Side-chain edits in a minibinder against a Dyadobacter BrnT family toxin

The surface covered by this binder, on a BrnT family toxin from Dyadobacter, had three parts: a largely hydrophobic N-terminal stretch, a C-terminal helix rich in lysine and glutamate, and a short loop and strand from the middle of the chain. The binder was a helical protein of 93 residues. All structures and outcomes below were computed, and none was tested at the bench.

Target sequence: MHIILVDLQLAPLNFDWDKGNERKSEEKHQILNIEAESTFRDLDRLILISNRSREVRFLCIGTSFLKRILTSYFLVRDGKVRIIGTRVAREKEKELYCKSK

Starting binder: SEEEEIDRAIRMFRKILYAALIFSDDEEIREDAEEALRLHDSRSKEELREKVREVYRESGGRISFLEAAKRALGSPEHREALSAFMSQFFVDQ

Co-folded model of the target and the binder:
């Protein structure tokens, strides 16, 4: 397993939603876009580099305003965060997030 | 501020050690990470800040705060495997 944590500067937070991404997380995982966005405002969030694609993409692991730990797969375009999908964090992702606080 | 940057780097350094402990397949890396965490947790916040600040300022600001934290807070039983693992992490500015 290869894990690469990064200290990505995303402030100010702006999100990029359109027909290509705006319904995926709700339809597949029943996670509203606003809940996914809230994990990016978590001061304890983790950002990891993802190697799922030739384009540089990331994972954000954070606690939502509903107090659950979510993982968002995203990229940055024109200074905006474009969330491709959000799910409940996996066991090892939760472990890293909780223990590394 | 410099203090805020140092604190963020210290938190990132600690996160990297936990990532090594939880995800590395290399027993030597996990053992080194565990020892580094024991040393880290035995120090006060101000002691950690002072160590990182000294390294950062000696560099003249030529290295990142994260690199300064890695150098200042790395295990005294400096093992090449953990050092190589830590070099995979960077600050994206």

In the starting model, the binder's first helix supplied much of the interface. Its Arg8 and Met12 met target Asp7, while Arg14, Lys15 and Tyr18 gathered around the target's C-terminus. Ile22 and Phe23 rested against target Lys92 and Leu96, and binder residues 89 to 92 ran along the target's N-terminal stretch. Each round edited the current lead, meaning the best design so far, and was compared with it. Residues belong to the binder unless identified as the target's.

Round 1. F23Y greatly reduced predicted binding. Phe23 had nestled among target Met1, Ile3, Lys92 and Leu96, and with tyrosine there the binder could not be placed reliably. The added hydroxyl may have been hard to accommodate at the tip of a rigid ring in these mostly nonpolar surroundings.

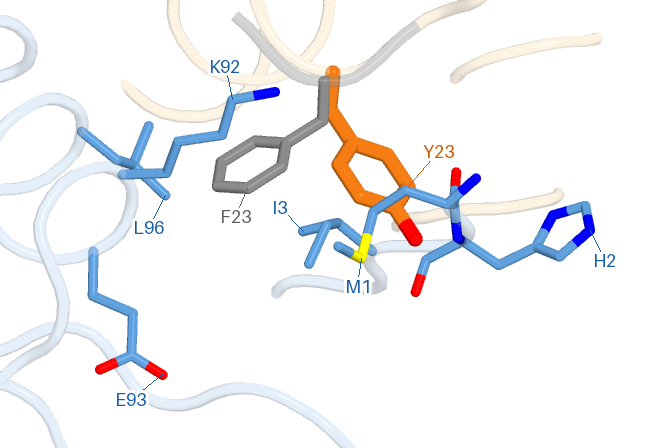
F23Y laid onto the earlier pose near target Met1, Ile3, Lys92 and Leu96, with the old side chain gray, the new one orange and target residues blue. Each close-up shows one of several predicted models, with close polar atoms joined by dashes; only those that persist from model to model count as bonds in the text.

Round 2. Y18Q came out far behind the starting design in the prediction. The tyrosine had lain against target Lys99 and Ser100, whereas the glutamine variant gave no dependable binding arrangement. A flexible amide was plausibly a poor substitute for a ring that could cover the hydrocarbon part of a lysine.

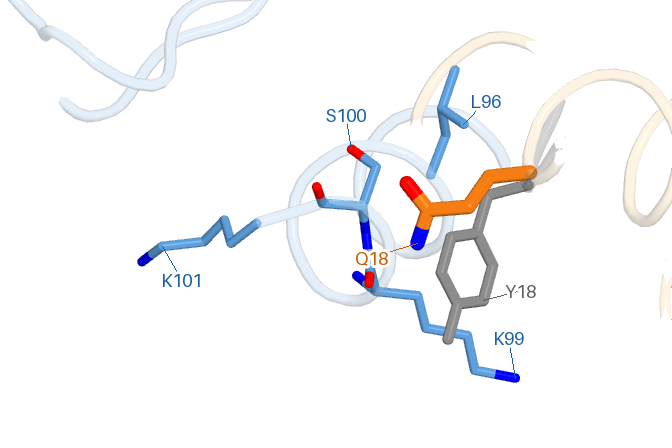
Y18Q superimposed on the earlier pose, beside target Leu96, Lys99, Ser100 and Lys101.

Round 3. With K15R, predicted affinity was much higher, and this variant became the current lead. Lys15 had simply leaned on target Leu46 and Ser100. Arginine kept those contacts and added hydrogen bonds to the backbone of target Asp44, Arg45 and Ser100, as well as to that serine's side chain. Its broad guanidinium group can donate hydrogen bonds in several directions, which probably let it link the target's middle loop and C-terminal helix. Elsewhere, Arg11, Met12 and Ala19 gained packing against target Asp44, Leu5 and Leu96, respectively, while Phe23 lost touch with target Met1.

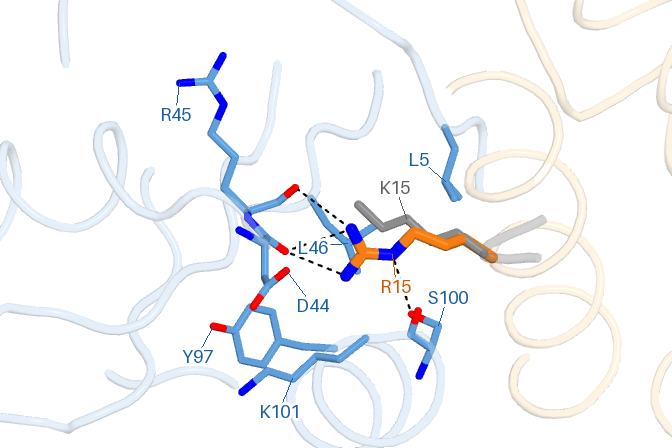
K15R among target Asp44, Arg45, Leu46, Tyr97 and Ser100.

Round 4. Y18I, made on the new lead, sharply lowered predicted affinity. Isoleucine still touched target Lys99 and Ser100 and even reached target Leu96. However, Arg11 lost its packing and salt bridge with target Asp44, and Arg15 lost its hydrogen bond to that residue's backbone. In this background, the cost may have come from a shift in how the helix sat against the middle loop.

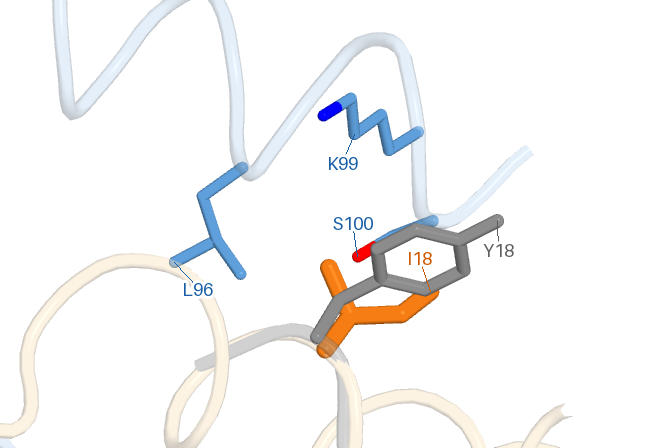
Y18I with target Leu96, Lys99 and Ser100.

Round 5. I22V left predicted binding greatly reduced. Ile22 had fitted against Lys92, Glu95 and Leu96 on the target's C-terminal helix, and the valine variant had no trustworthy docked position. Valine is only one carbon smaller, so the result suggested that this spot depended on the full reach of isoleucine.

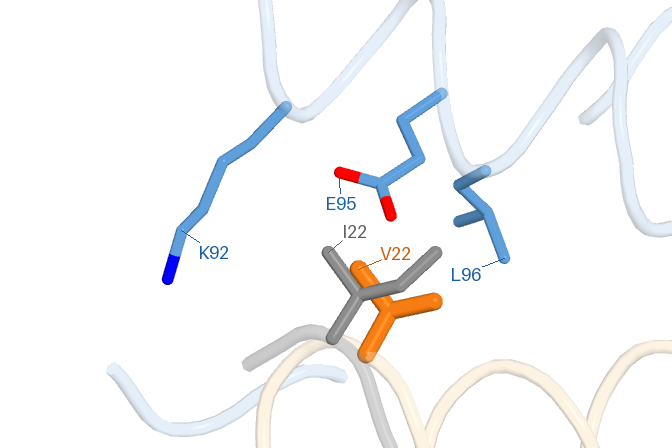
I22V facing target Lys92, Glu95 and Leu96.

Round 6. Y18T came out behind the current lead in the prediction. Like isoleucine, threonine added target Leu96 to the tyrosine's contacts with target Lys99 and Ser100, and the same links from Arg11 and Arg15 to target Asp44 disappeared. Both replacements branch close to the backbone and may have reseated the helix in a similar way.

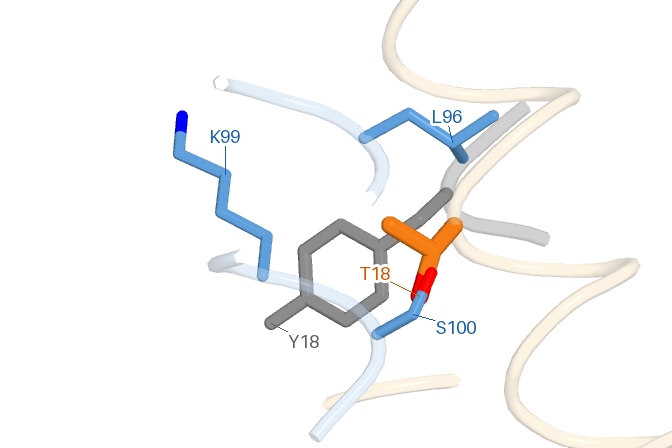
Y18T next to target Leu96, Lys99 and Ser100.

Round 7. After F23Q, predicted binding was essentially unchanged, and the lead kept its phenylalanine. Glutamine gave up target Lys92 and Leu96 but stayed against target Ile3 and hydrogen-bonded to its backbone. Arg14 also gained contacts with the target's last three residues, while Arg11, Arg15 and Ala19 shed some of theirs. New polar bonds may have offset the lost packing, with the flexible amide finding a partner that tyrosine's hydroxyl could not.

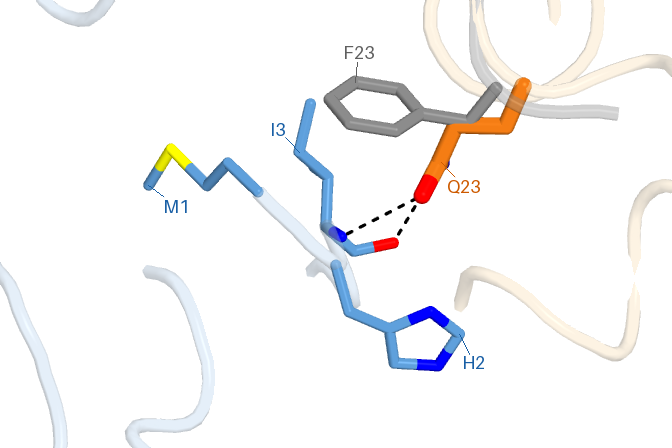
F23Q with the old binder laid onto the new pose, near target Met1, His2 and Ile3.

Round 8. F23A+V52I gave a much lower predicted affinity, and no reliable complex emerged. Alanine removed the ring that had touched target Ile3, Lys92 and Leu96 without offering glutamine's side-chain hydrogen bond. Val52, in the third helix, had made no lasting target contact. That made F23A the likelier cause, although the two edits were not separated.

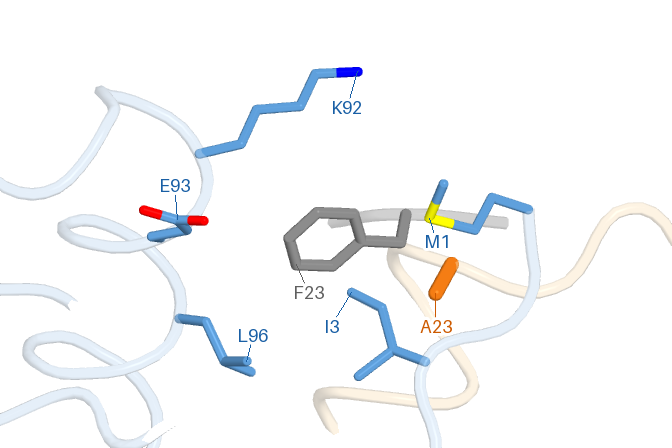
F23A amid target Met1, Ile3, Lys92 and Leu96.

Round 9. D32A+K51R finished about level with the current lead in the prediction and was not kept. These positions, in the second and third helices, had no steady contact with the target before or after. At the interface, a hydrogen bond to the backbone of target Ser100 merely passed from Arg15 to Arg14.

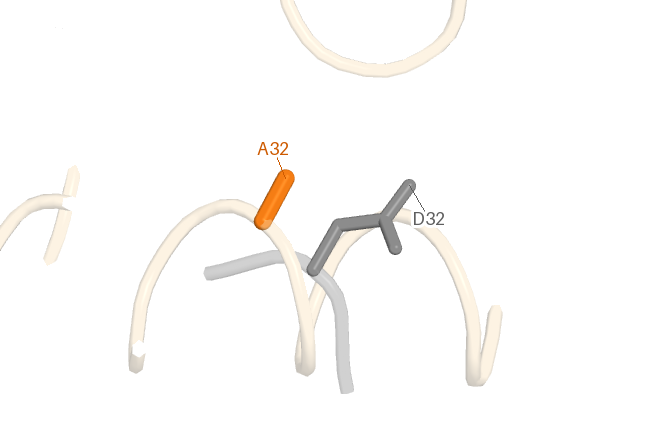
D32A, with no target residue close enough to be drawn.

Round 10. F89Y left predicted affinity about the same, so the lead stood. Phe89, in the fifth helix, had lain on target Ile3 and Ile4. Tyrosine lay on target His2 and Ile3, and its main chain hydrogen-bonded to that of target Leu5, while Phe23 regained target Met1. This site seemed to accept either aromatic residue with a small rearrangement.

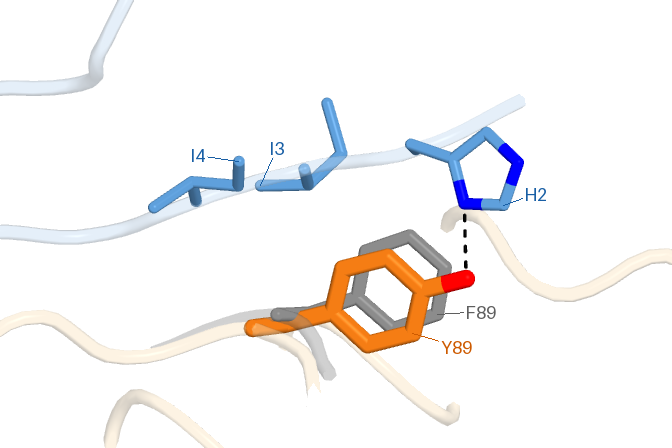
F89Y alongside target His2, Ile3 and Ile4.

Round 11. R11Y fell far behind in the prediction. Arg11, in the first helix, had formed a salt bridge with target Asp44. Tyrosine replaced it with a neutral hydrogen bond and leaned on target Lys101. Arg15 traded a backbone partner, target Ser100, for target Tyr97, and Met12 left target Asp7. Losing a positive charge beside the aspartate, or fitting in a bulky ring, may have outweighed new packing by Ile16 and Phe23.

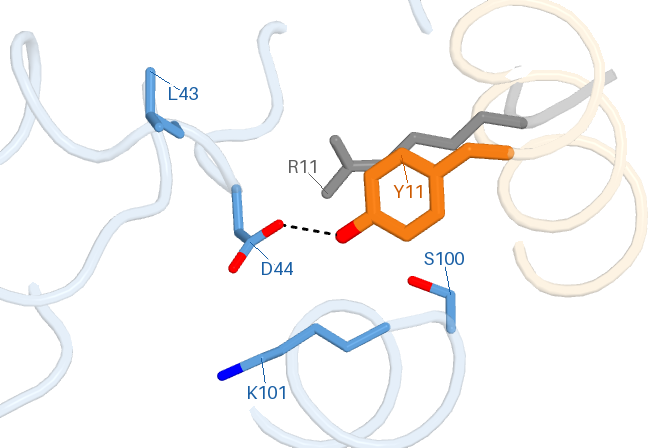
R11Y near target Leu43, Asp44, Ser100 and Lys101.

Round 12. R14E strongly reduced predicted binding. Arg14 had only grazed target Lys99, Ser100 and Lys101 in the current lead. Glutamate made no steady contact, and Tyr18 slipped off target Ser100. Such small changes hardly explained so large a drop. One possibility was that a negative charge was unwelcome near the exposed backbone carbonyls at the end of the target's helix, which arginine bonded to in several other models.

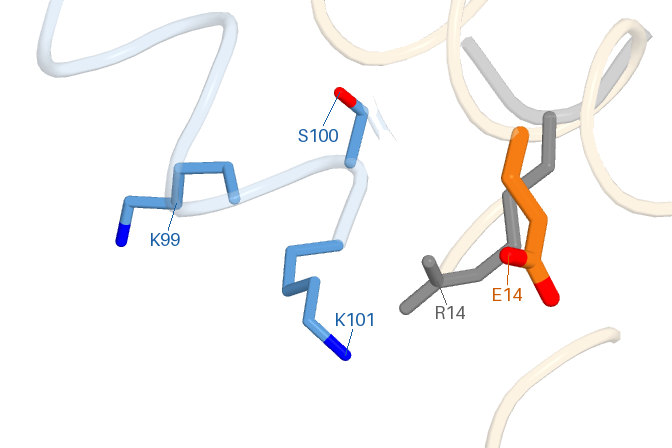
R14E opposite target Lys99, Ser100 and Lys101.

Round 13. F85V improved predicted binding and was carried forward with K15R. Neither side chain at this fifth-helix position had a lasting contact with the target. Elsewhere, Gln88 gained a backbone hydrogen bond with target His2, Arg14 bonded to the backbone of target Lys99 and Ser100, and Phe89 let go of target Ile4. The benefit was presumably indirect, perhaps because the smaller residue let the binder's C-terminal end settle differently.

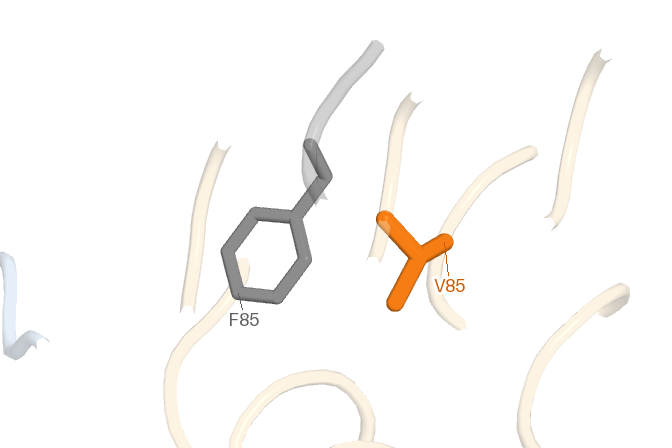
F85V, with no target residue near enough to appear.

Round 14. With R11E, predicted affinity was lower. Arg11 had hydrogen-bonded to the backbone of target Leu43 and had both packed against and formed a salt bridge with target Asp44. Glutamate kept none of this, as might be expected of an acid placed near another acid. Together with round 11, this suggested that arginine suited this part of the target's loop.

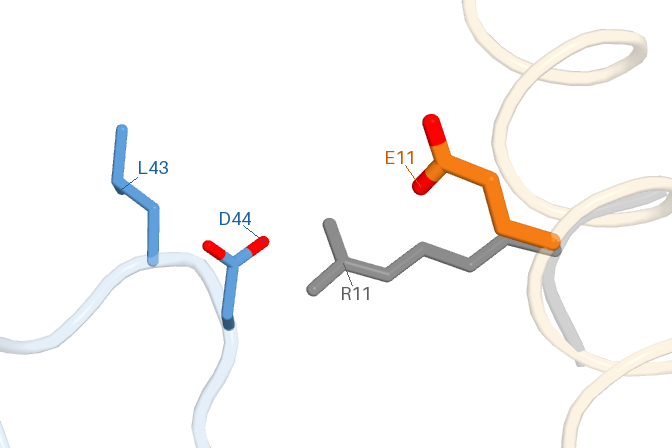
R11E beside target Leu43 and Asp44.

Round 15. Y18I+D32A came out ahead in the prediction, and both edits joined the current lead. Ile18 kept the tyrosine's contact with target Lys99 but not with target Ser100, and position 32 remained out of contact. Arg11 lost its hold on target Asp44, and Arg14 lost its bond to the backbone of target Ser100, so the contacts did not explain the gain. Y18I alone had been very costly in round 4, before Val85 was present, and D32A had made no difference alongside K51R. Alanine may have steadied the second helix, or Val85 may have changed what position 18 could tolerate, but neither edit could be credited separately.

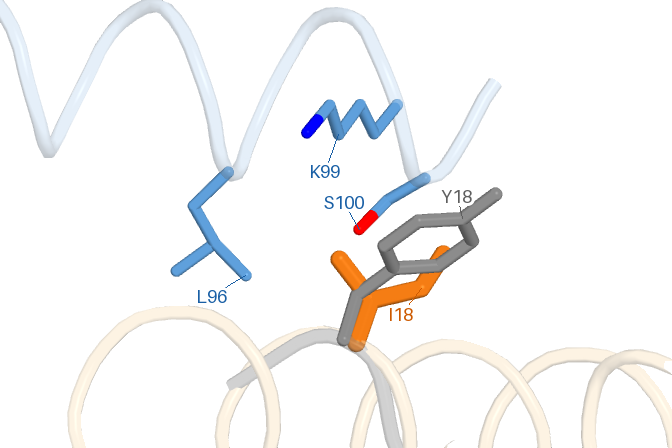
Y18I shown with target Leu96, Lys99 and Ser100.

Round 16. F23Y+F90I greatly reduced predicted binding. Tyr23 retained target Ile3 and Lys92 but lost target Met1 and Leu96. In the binder's tail, Phe90 had covered target Leu5, Val6 and Asp7, whereas isoleucine only brushed target His2, Ile3, Ile4 and Asn51. Val91 and Gln93 also lost packing along that stretch, which suggested that the tail had slipped, although Arg8 and Met12 gained contacts. Since F23Y had been damaging alone in round 1, the share due to F90I remained uncertain.

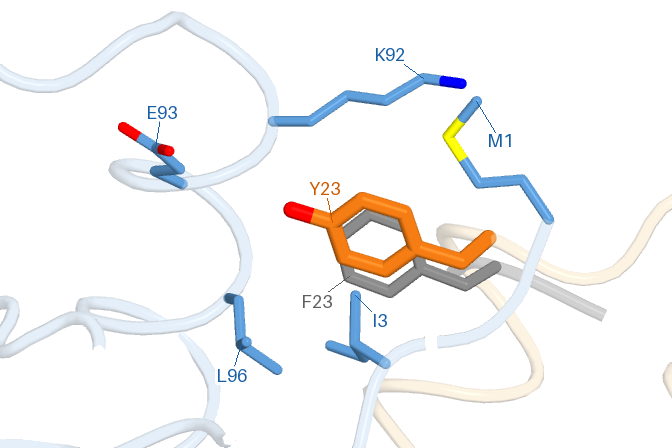
F23Y surrounded by target Met1, Ile3, Lys92 and Leu96.

Round 17. M12Y+E58Q left predicted binding about unchanged and was not retained. Tyrosine rested on target Asp7 as methionine had, and Arg8 formed a salt bridge with the same aspartate. Position 58, in the third helix, had no steady target contact in either form. Position 12 apparently had room for a ring, with no net benefit in this pairing.

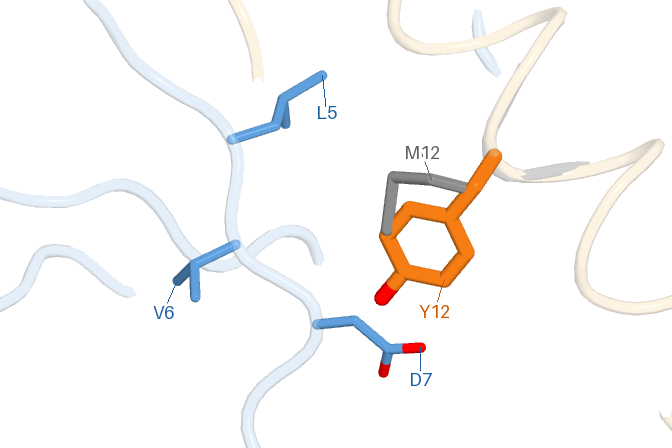
M12Y by target Leu5, Val6 and Asp7.

The best design overall was the round 15 variant, carrying K15R+Y18I+D32A+F85V. It came out far ahead of the starting binder in the prediction, and its interface was modelled with confidence.

Final binder: SEEEEIDRAIRMFRRILIAALIFSDDEEIREAAEEALRLHDSRSKEELREKVREVYRESGGRISFLEAAKRALGSPEHREALSAVMSQFFVDQ

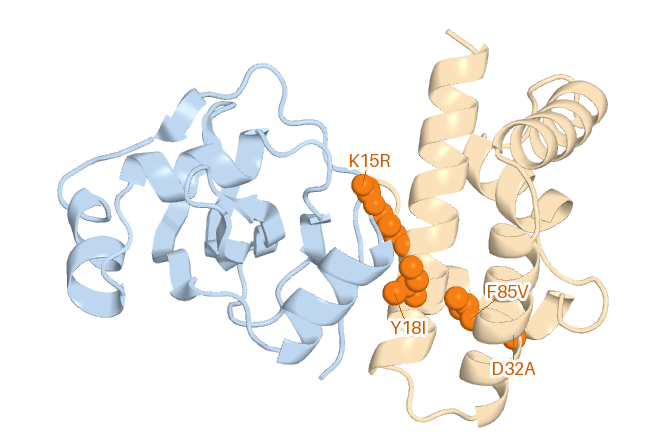
The whole final complex, with the target pale blue, the binder pale orange and the side chains that differ from the start as orange spheres.

For this target, the predictions favored a first helix with arginines facing the middle loop and C-terminus, followed by hydrophobic side chains along the target's C-terminal helix. Arginine at 15 gave the clearest gain from a single edit, although only its packing on target Leu46 persisted in the final model. Arg14 bonded to the backbone of target Lys99 and Lys101. Arg11 fared better than tyrosine or glutamate, even though the best design lacked its salt bridge. Further along, the models preferred isoleucine to valine at 22, against target Lys92, Glu95 and Leu96. Phenylalanine at 23 bridged the target's two ends and was matched only by glutamine, which reached the target backbone.

The other half of the predicted interface was a hydrophobic tail lying along target Ile3 to Asp7. It accepted phenylalanine or tyrosine at 89 and used Phe90 and Val91 for packing, with main-chain hydrogen bonds from positions 89 and 91 to target Leu5. Just before the tail, valine was favored over phenylalanine at 85 despite making no steady contact. Position 18, beside target Lys99, depended on context: isoleucine was favored only in the company of Val85 and Ala32. The predictions argued against glutamate at 11 or 14, tyrosine at 11 or 23, glutamine or threonine at 18, a shorter side chain at 22 and, less certainly, alanine at 23 or isoleucine at 90.